Target, a DUF3006 domain-containing protein from Bacillota: MRYIVDRQENGQFLLLGENGDRLLLSPDQINGRAHEGAVVDRSEDGVFTVNLEAEHTLRQEAKDTLQRLFQRSKDS

Starting binder, a nanobody: QVQLQESGGGLVQAGDSLRLSCAASGRGSRTAVLGWFRQAPGKEREFVAASFFGAYYRDSVKGRFTISRNNAKNTVYLQMNSLKPEDTAVYYCVAINPWAVIRGDVGDEDYYWGQGTQVTVSS

In silico complex, binder last:
């Protein structure tokens, strides 16, 4: 299960899940250093881990999508 | 529900600058893709700029417009420099479900729209 870090509130990270779930986790519940915009993977065992490689990949996917939206507007 | 409130439109001369603001609130607003569309009279609505893990621009505004985001205020800004008469339009703030953008499956239900603010650039 994959999440994006929305923000940090009162020492906790607000995570937004692909399925619409919202979670509040403290830093000690997350392996790795979370930051705003980070990707966090939840394992089947319930372990939350920062995934910097996924963060890069998802940014590329978002870039491609946004460019297609601009391109579609251009073609009409 | 994401709610958007735009401000900063007006009447200016060619070559002038304006700064548009859009305050976002509600669940999911802080992770939303925030951006701007515009619609000139008799024309289709077109994407202008977006902020999501970076800034993205329509080619015709690149270098003149700058999108920025203040996360503490959850507010996106569009700094519009070197304005031209062809920039005249109603500018709409938009919020888009971030996961829809990442997956590349953005439908109408993934957009939240502001009410629009008029920008008029006279020669």
């Amino acid at each position: 299960m994959r999440y994006i870090v929305d923000r940090q509130e009162n020492g906790q990270f607000l995570l937004l899940g692909e399925n619409g779930d919202r979670l509040l986790l403290s830093p000690d519940q997350i392996n790795g250093r979370a930051h705003e915009g980070a990707v966090v993977d939840r394992s089947e065992d319930g372990v939350f881990t920062v995934n910097l490689e996924a963060e890069h990949t998802l940014r590329q996917e978002a870039k491609d999508t946004l460019q297609r939206l601009f391109q579609r507007s251009k073609d009409s | 529900q994401v709610q958007l409130q735009e401000s900063g439109g007006g009447l200016v001369q060619a070559g002038d600058s304006l700064r548009l603001s859009c305050a976002a609130s509600g669940r999911g607003s802080r992770t939303a893709v925030l951006g701007w569309f515009r619609q000139a009279p008799g024309k289709e609505r077109e994407f202008v700029a977006a902020s999501f893990f970076g800034a993205y621009y329509r080619d015709s505004v690149k270098g003149r417009f700058t999108i920025s985001r203040n996360n503490a205020k959850n507010t996106v800004y569009l700094q519009m420099n070197s304005l031209k008469p062809e920039d005249t339009a109603v500018y709409y703030c938009v919020a888009i479900n971030p996961w829809a953008v990442i997956r590349g499956d953005v439908g109408d239900e993934d957009y939240y729209w502001g009410q629009g603010t008029q920008v008029t650039v006279s020669s």

The site spans two kinds of target surface: strands carrying I4, D6, R7 and L16, with E18 and E36 in loops, and a helical stretch from L58 to F70. Initially, the binder's CDR1 meets the strands, CDR2 lies mostly along the helix, and CDR3 reaches both. Numbering is sequential along each chain, rather than by an antibody scheme.

Every structure and binding outcome here is computed, not measured. Each round makes its substitutions on the template, meaning the best design so far.

## Round 1: W99L

In the event of W99L, predicted affinity for the target decreases. The binder's W99, in CDR3, lies against target R2, Y3, I4, G17, E18 and L58, and hydrogen-bonds to the backbone of L16 and G17. Leucine keeps only the I4, G17 and E18 contacts. It is probably too small to span strand and helix, and its side chain cannot donate a hydrogen bond.

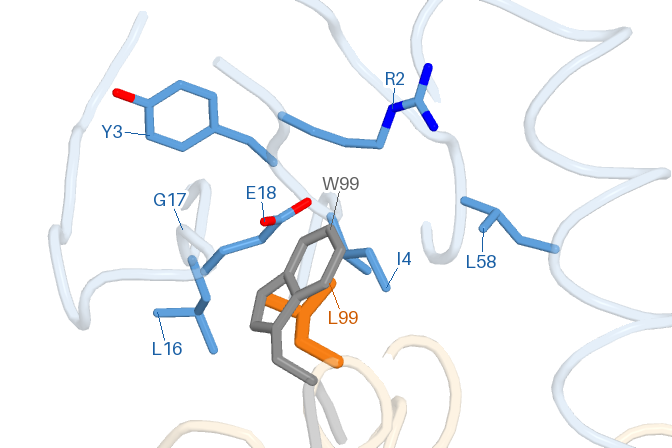
W99L beside target I4, G17 and E18, with the old side chain gray, the new one orange and target residues blue. Only one of the repeated predictions is pictured each time, with dashes for its possible hydrogen bonds; the description keeps to bonds found in a majority of the models.

## Round 2: G104Q

G104Q in CDR3 likely makes a poorer binder than the template. Glycine only grazes target T65 and R68, whereas glutamine rests against T65 and hydrogen-bonds to R68. Elsewhere, binder F47, F53 and R58 each lose a contact. The loop may depend on glycine's backbone freedom.

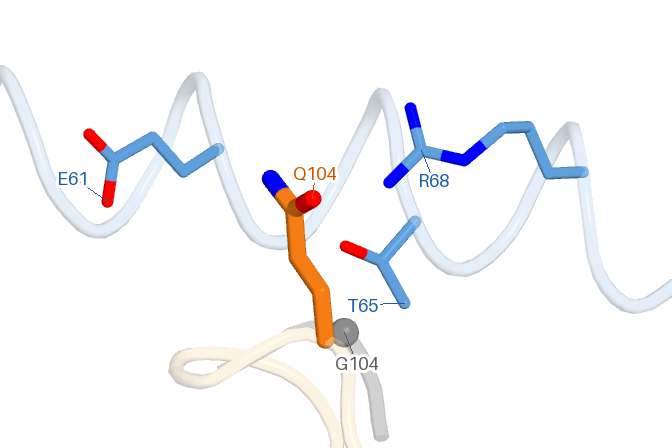
G104Q with target E61, T65 and R68.

## Round 3: W99F

W99F is evaluated for its effect on binding, and the prediction is unfavorable. Phenylalanine still covers target Y3, I4, G17 and E18 and touches L16, but misses R2 and L58 and makes no backbone hydrogen bonds. Aromatic character alone seems insufficient.

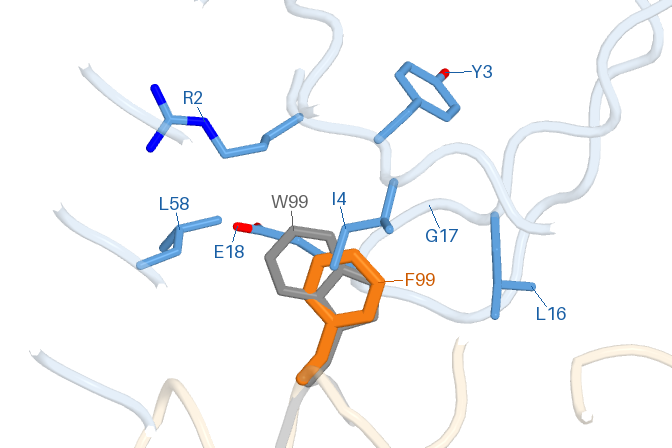
W99F with target Y3, I4, L16, G17 and E18.

## Round 4: W99Y

If W99Y is introduced, binding is predicted to weaken greatly. Tyrosine retains a hydrogen bond to the target's L16 backbone but loses R2, Y3 and L58. A donor apparently cannot make up for the size and shape of tryptophan's double ring.

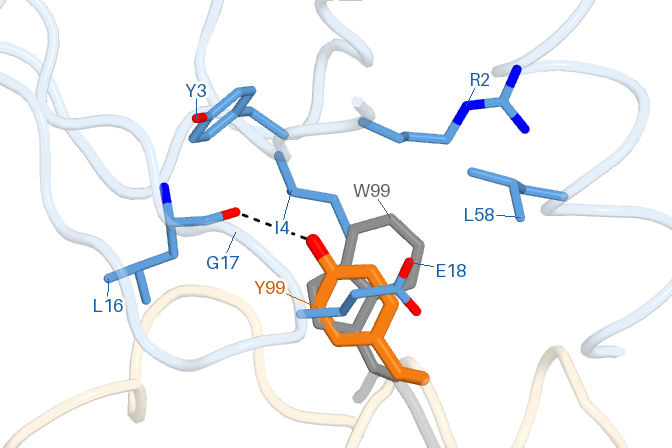
W99Y with target I4, L16, G17 and E18.

## Round 5: R30P and Y111F

With R30P and Y111F together, affinity will probably stay put, and the template is kept. In CDR1, R30 lies against target D6 and R7, close to R7's like charge. Proline largely withdraws, while binder G28, S29 and A32 gain backbone hydrogen bonds that may compensate. In CDR3, Y111 only brushes target L69, and phenylalanine has no lasting contact.

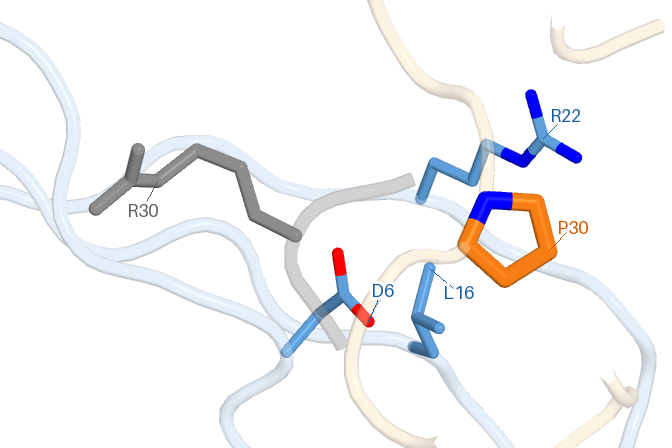
R30P near target D6, L16 and R22, with the old binder laid onto the new pose.

## Round 6: W99D

W99D likely gives a far poorer binder than the template. No reliable bound arrangement emerges, so new contacts cannot be described. Plausibly, a small, charged side chain suits neither the target's hydrophobic I4 and L58 nor its acidic E18.

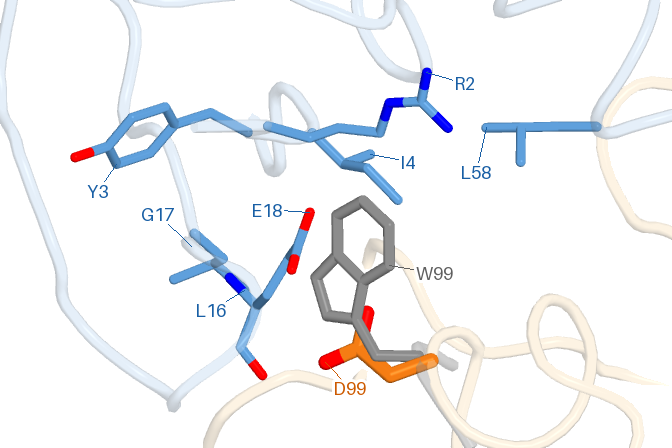
W99D with target I4, E18, L58 and nearby residues.

## Round 7: Y111E

For Y111E, the computed call is unfavorable. Tyrosine's faint contact with target L69 disappears, as does the hydrogen bond from binder R58 to target S73. Phenylalanine was tolerated here alongside R30P, so the ring may support the binder's own loop, but the contacts leave the cause unclear.

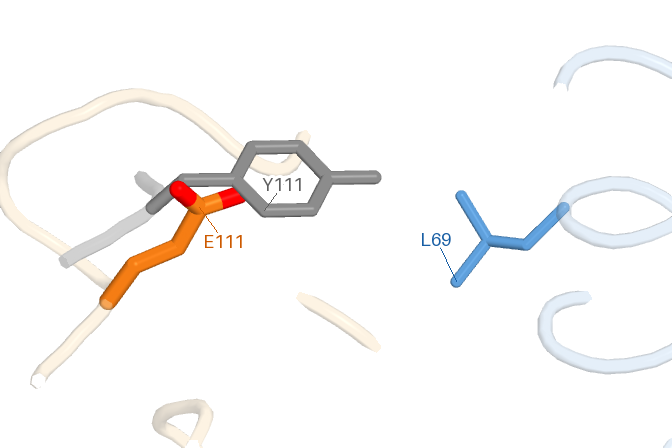
Y111E near target L69.

## Round 8: F53Y

If F53Y enters CDR2, binding is expected to improve, and this design becomes the template. Phenylalanine touches target G37 and R59, while tyrosine keeps only R59. Elsewhere, binder F52 gains target L66 and binder R30 gains target E36, though other contacts lapse. A ring with a polar hydroxyl may better suit the neighboring arginine.

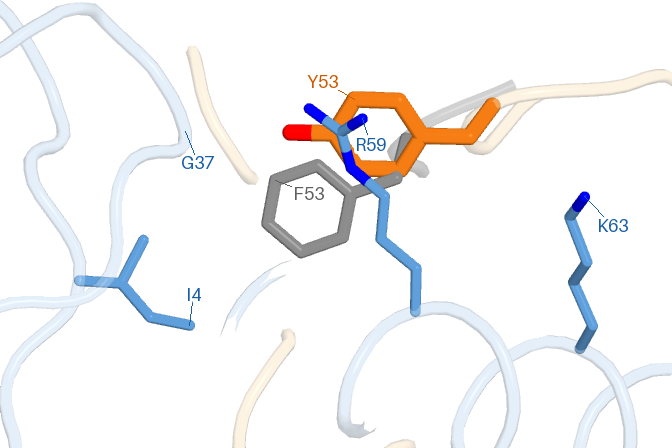
F53Y with target I4, G37, R59 and K63.

## Round 9: T31S

With T31S in CDR1, affinity will probably increase, and the substitution is carried forward. Serine preserves threonine's backbone and side-chain hydrogen bonds to target D6 but gives up I4. Binder P98 now reaches that I4, and binder Y56 reaches target F70. Removing the methyl group may let the surroundings settle differently.

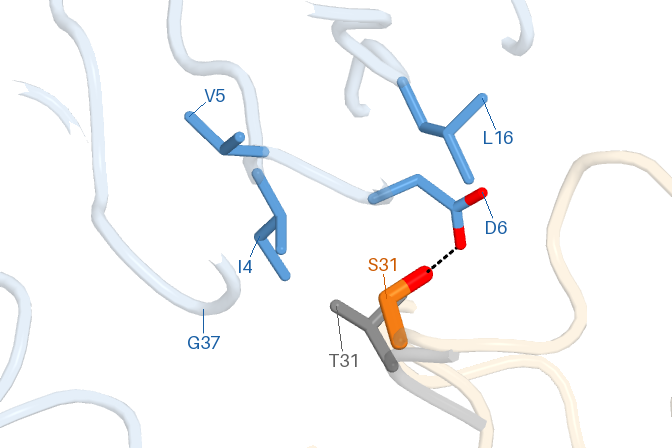
T31S with target I4, D6 and nearby residues.

## Round 10: R27V

R27V in CDR1 is likely a poorer binder than the template. Arginine forms a salt bridge with target E9 and leans on L14, whereas short, neutral valine holds no target contact. Binder G28 also loses its backbone hydrogen bond to target D6. Arginine's reach may help seat this loop.

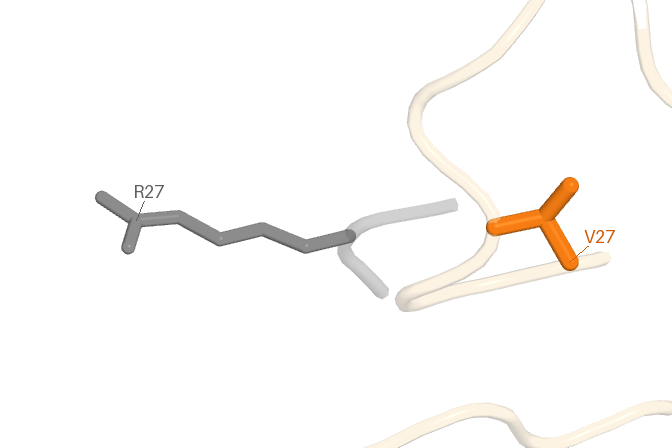
R27V, with the old binder laid onto the new pose and no target residue close enough to draw.

## Round 11: Y57S

Y57S is evaluated next, and the prediction is neutral, so the template stays. Both side chains at this CDR2 position merely skim target F70, suggesting that the ring adds little to the interface.

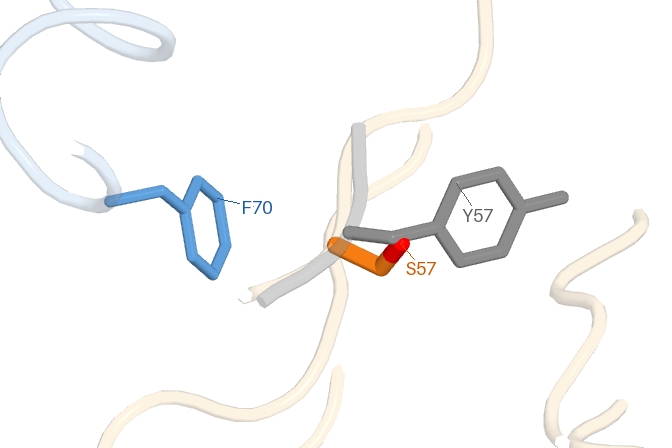
Y57S near target F70.

## Round 12: G28T and G104Q

If G28T and G104Q are combined, predicted binding weakens sharply. The backbone hydrogen bond at binder position 28 moves from target D6 to R22, and binder R27 loses target E9 and L14. Binder Q104, unlike the glycine it replaces, hydrogen-bonds to target R68 and the E61 backbone. G104Q was already unfavorable on the earlier template, so G28T's share is uncertain.

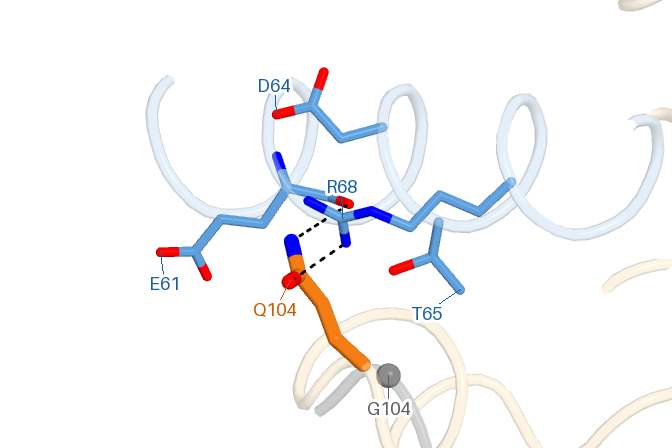
G104Q with target E61, D64, T65 and R68.

## Round 13: P98L and R103N

In the event of P98L with R103N, both in CDR3, predicted affinity increases, and the pair joins the template. Leucine keeps proline's contact with target I4, offering a larger, more flexible hydrophobic group. Asparagine hydrogen-bonds to target E18, which arginine scarcely reached. Binder F37 also gains target F70, although binder R27 loses its salt bridge to target E9. Neither substitution can be credited separately.

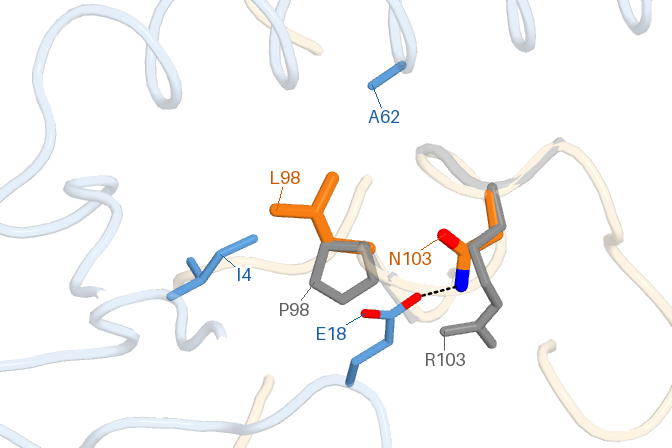
P98L and R103N with target I4, E18 and A62.

## Round 14: G26R and I102V

G26R with I102V likely makes a far poorer binder than the template. In CDR1, G26 forms a backbone hydrogen bond to target R7. Arginine loses it, and binder R27 and G28 also lose contacts. In CDR3, valine still touches target L58, as isoleucine did. A disturbed CDR1 is plausible, but the shorter valine could also contribute.

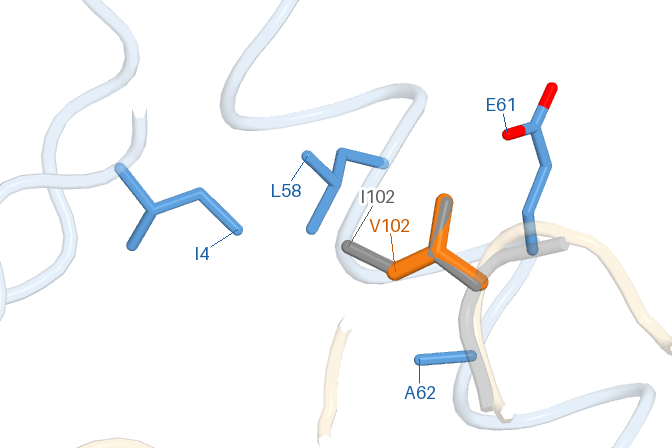
I102V with target I4, L58, E61 and A62.

## Round 15: R30L

The computed verdict on R30L is unfavorable. In this template, binder R30 forms a salt bridge with target E36. Leucine keeps the D6 and R7 contacts and removes the like charge beside R7, but cannot make that bridge, which probably matters more. The earlier, tolerated R30P came on a template without it.

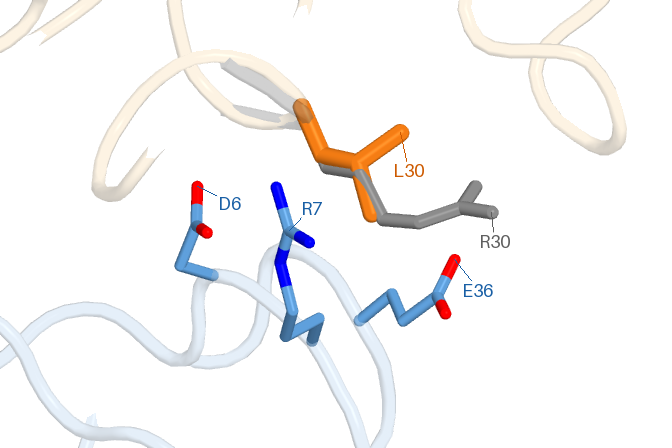
R30L with target D6, R7 and E36.

## Round 16: G26T

If G26T is introduced, binding is expected to weaken. The backbone hydrogen bond to target R7 survives, while binder Y56 loses target Q71. The local contacts do not explain the result, though a branched residue may restrict a backbone that glycine leaves free.

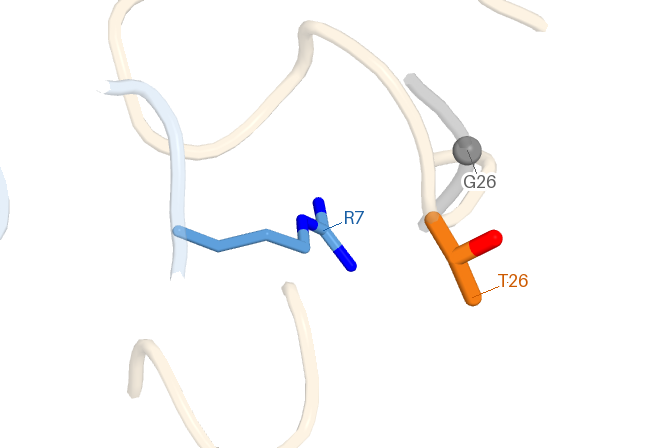
G26T with target R7.

## Round 17: R30Y and F52V

With R30Y and F52V, affinity will probably fall steeply. Tyrosine stays against target D6 and R7 but loses both the E36 salt bridge and the backbone hydrogen bond to D6. In CDR2, F52 covers target R59, A62, K63 and L66, while valine reaches only L66. Either loss could matter.

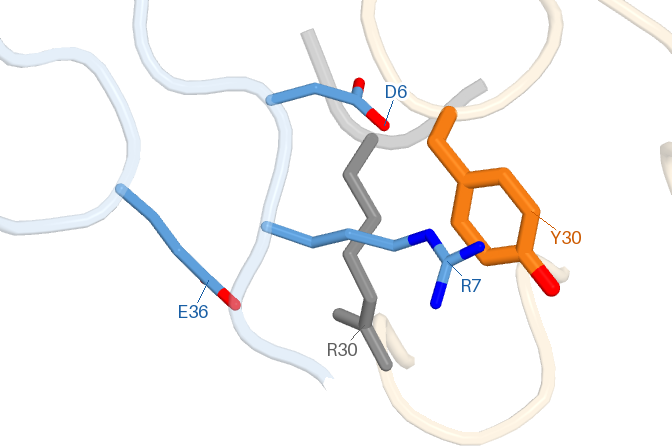
R30Y with target D6, R7 and E36.

## Round 18: S31T

S31T is likely on par with the template, so serine stays. Both residues make the same hydrogen bonds to target D6. Serine's advantage in round 9 therefore seems to depend on context, while the hydroxyl is the constant feature.

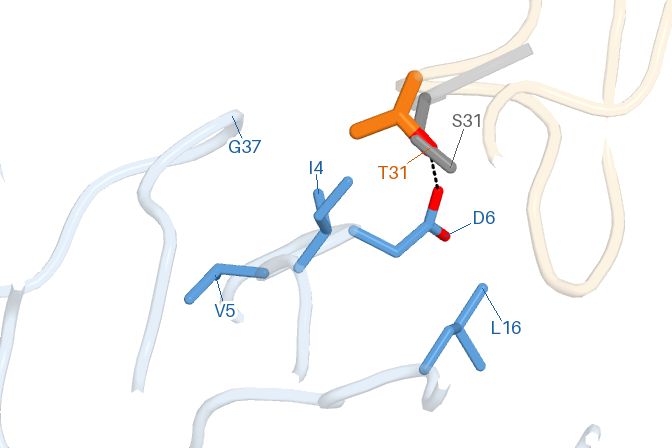
S31T with target I4, D6 and nearby residues.

## Round 19: R30N

For R30N, the prediction is strongly unfavorable. Like leucine, asparagine keeps the contacts with target D6 and R7 but loses the E36 salt bridge. Binder R27 also loses target L14, and binder Y53 its hydrogen bond to target R59. Polarity apparently cannot replace arginine's length and charge.

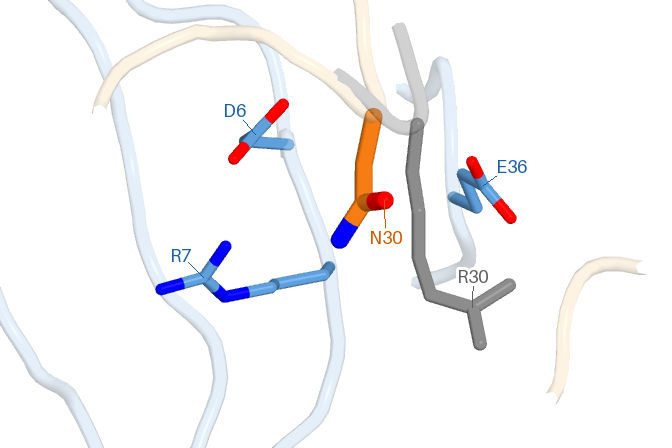
R30N with target D6, R7 and E36.

## What this target wants

The best design carries T31S, F53Y, P98L and R103N. It is predicted to bind far better than the start, with a confidently modelled interface.

Final sequence: QVQLQESGGGLVQAGDSLRLSCAASGRGSRSAVLGWFRQAPGKEREFVAASFYGAYYRDSVKGRFTISRNNAKNTVYLQMNSLKPEDTAVYYCVAINLWAVINGDVGDEDYYWGQGTQVTVSS

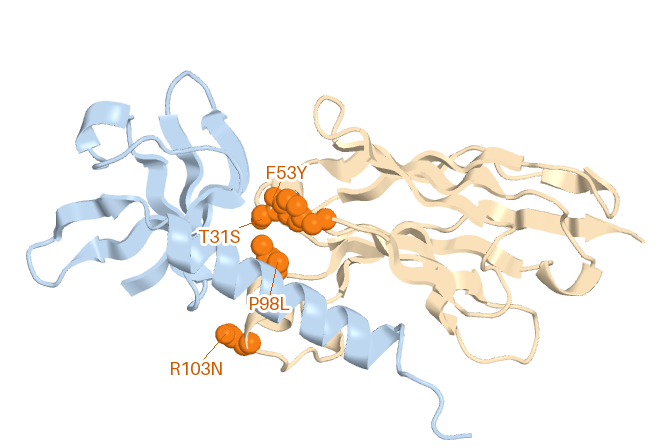
The final complex, with the target pale blue, the binder pale orange and side chains that differ from the start as orange spheres.

In CDR3, the predictions favor tryptophan at 99, spanning target I4 and L58 and hydrogen-bonding to the L16 backbone. They also favor, as a pair, hydrophobic L98 against target I4 and polar N103 beside target E18.

In CDR1, they favor a flexible loop that offers backbone hydrogen bonds to target D6 and R7. It keeps glycines at 26 and 28, long arginines at 27 and 30, the latter paired with target E36, and a small hydroxyl residue at 31.

Along the helix, the favored surface is aromatic and hydrophobic. Binder Y53 meets target R59, binder F52 and V101 cover target A62 and L66, and binder F37, F47 and I96 gather around target F70, though of these only position 53 was varied alone.

The predictions argue against replacing binder W99, shortening R27, breaking the R30 salt bridge, or placing threonine at 26, glutamine at 104 or glutamate at 111. As G104Q shows, an added hydrogen bond does not by itself improve predicted binding.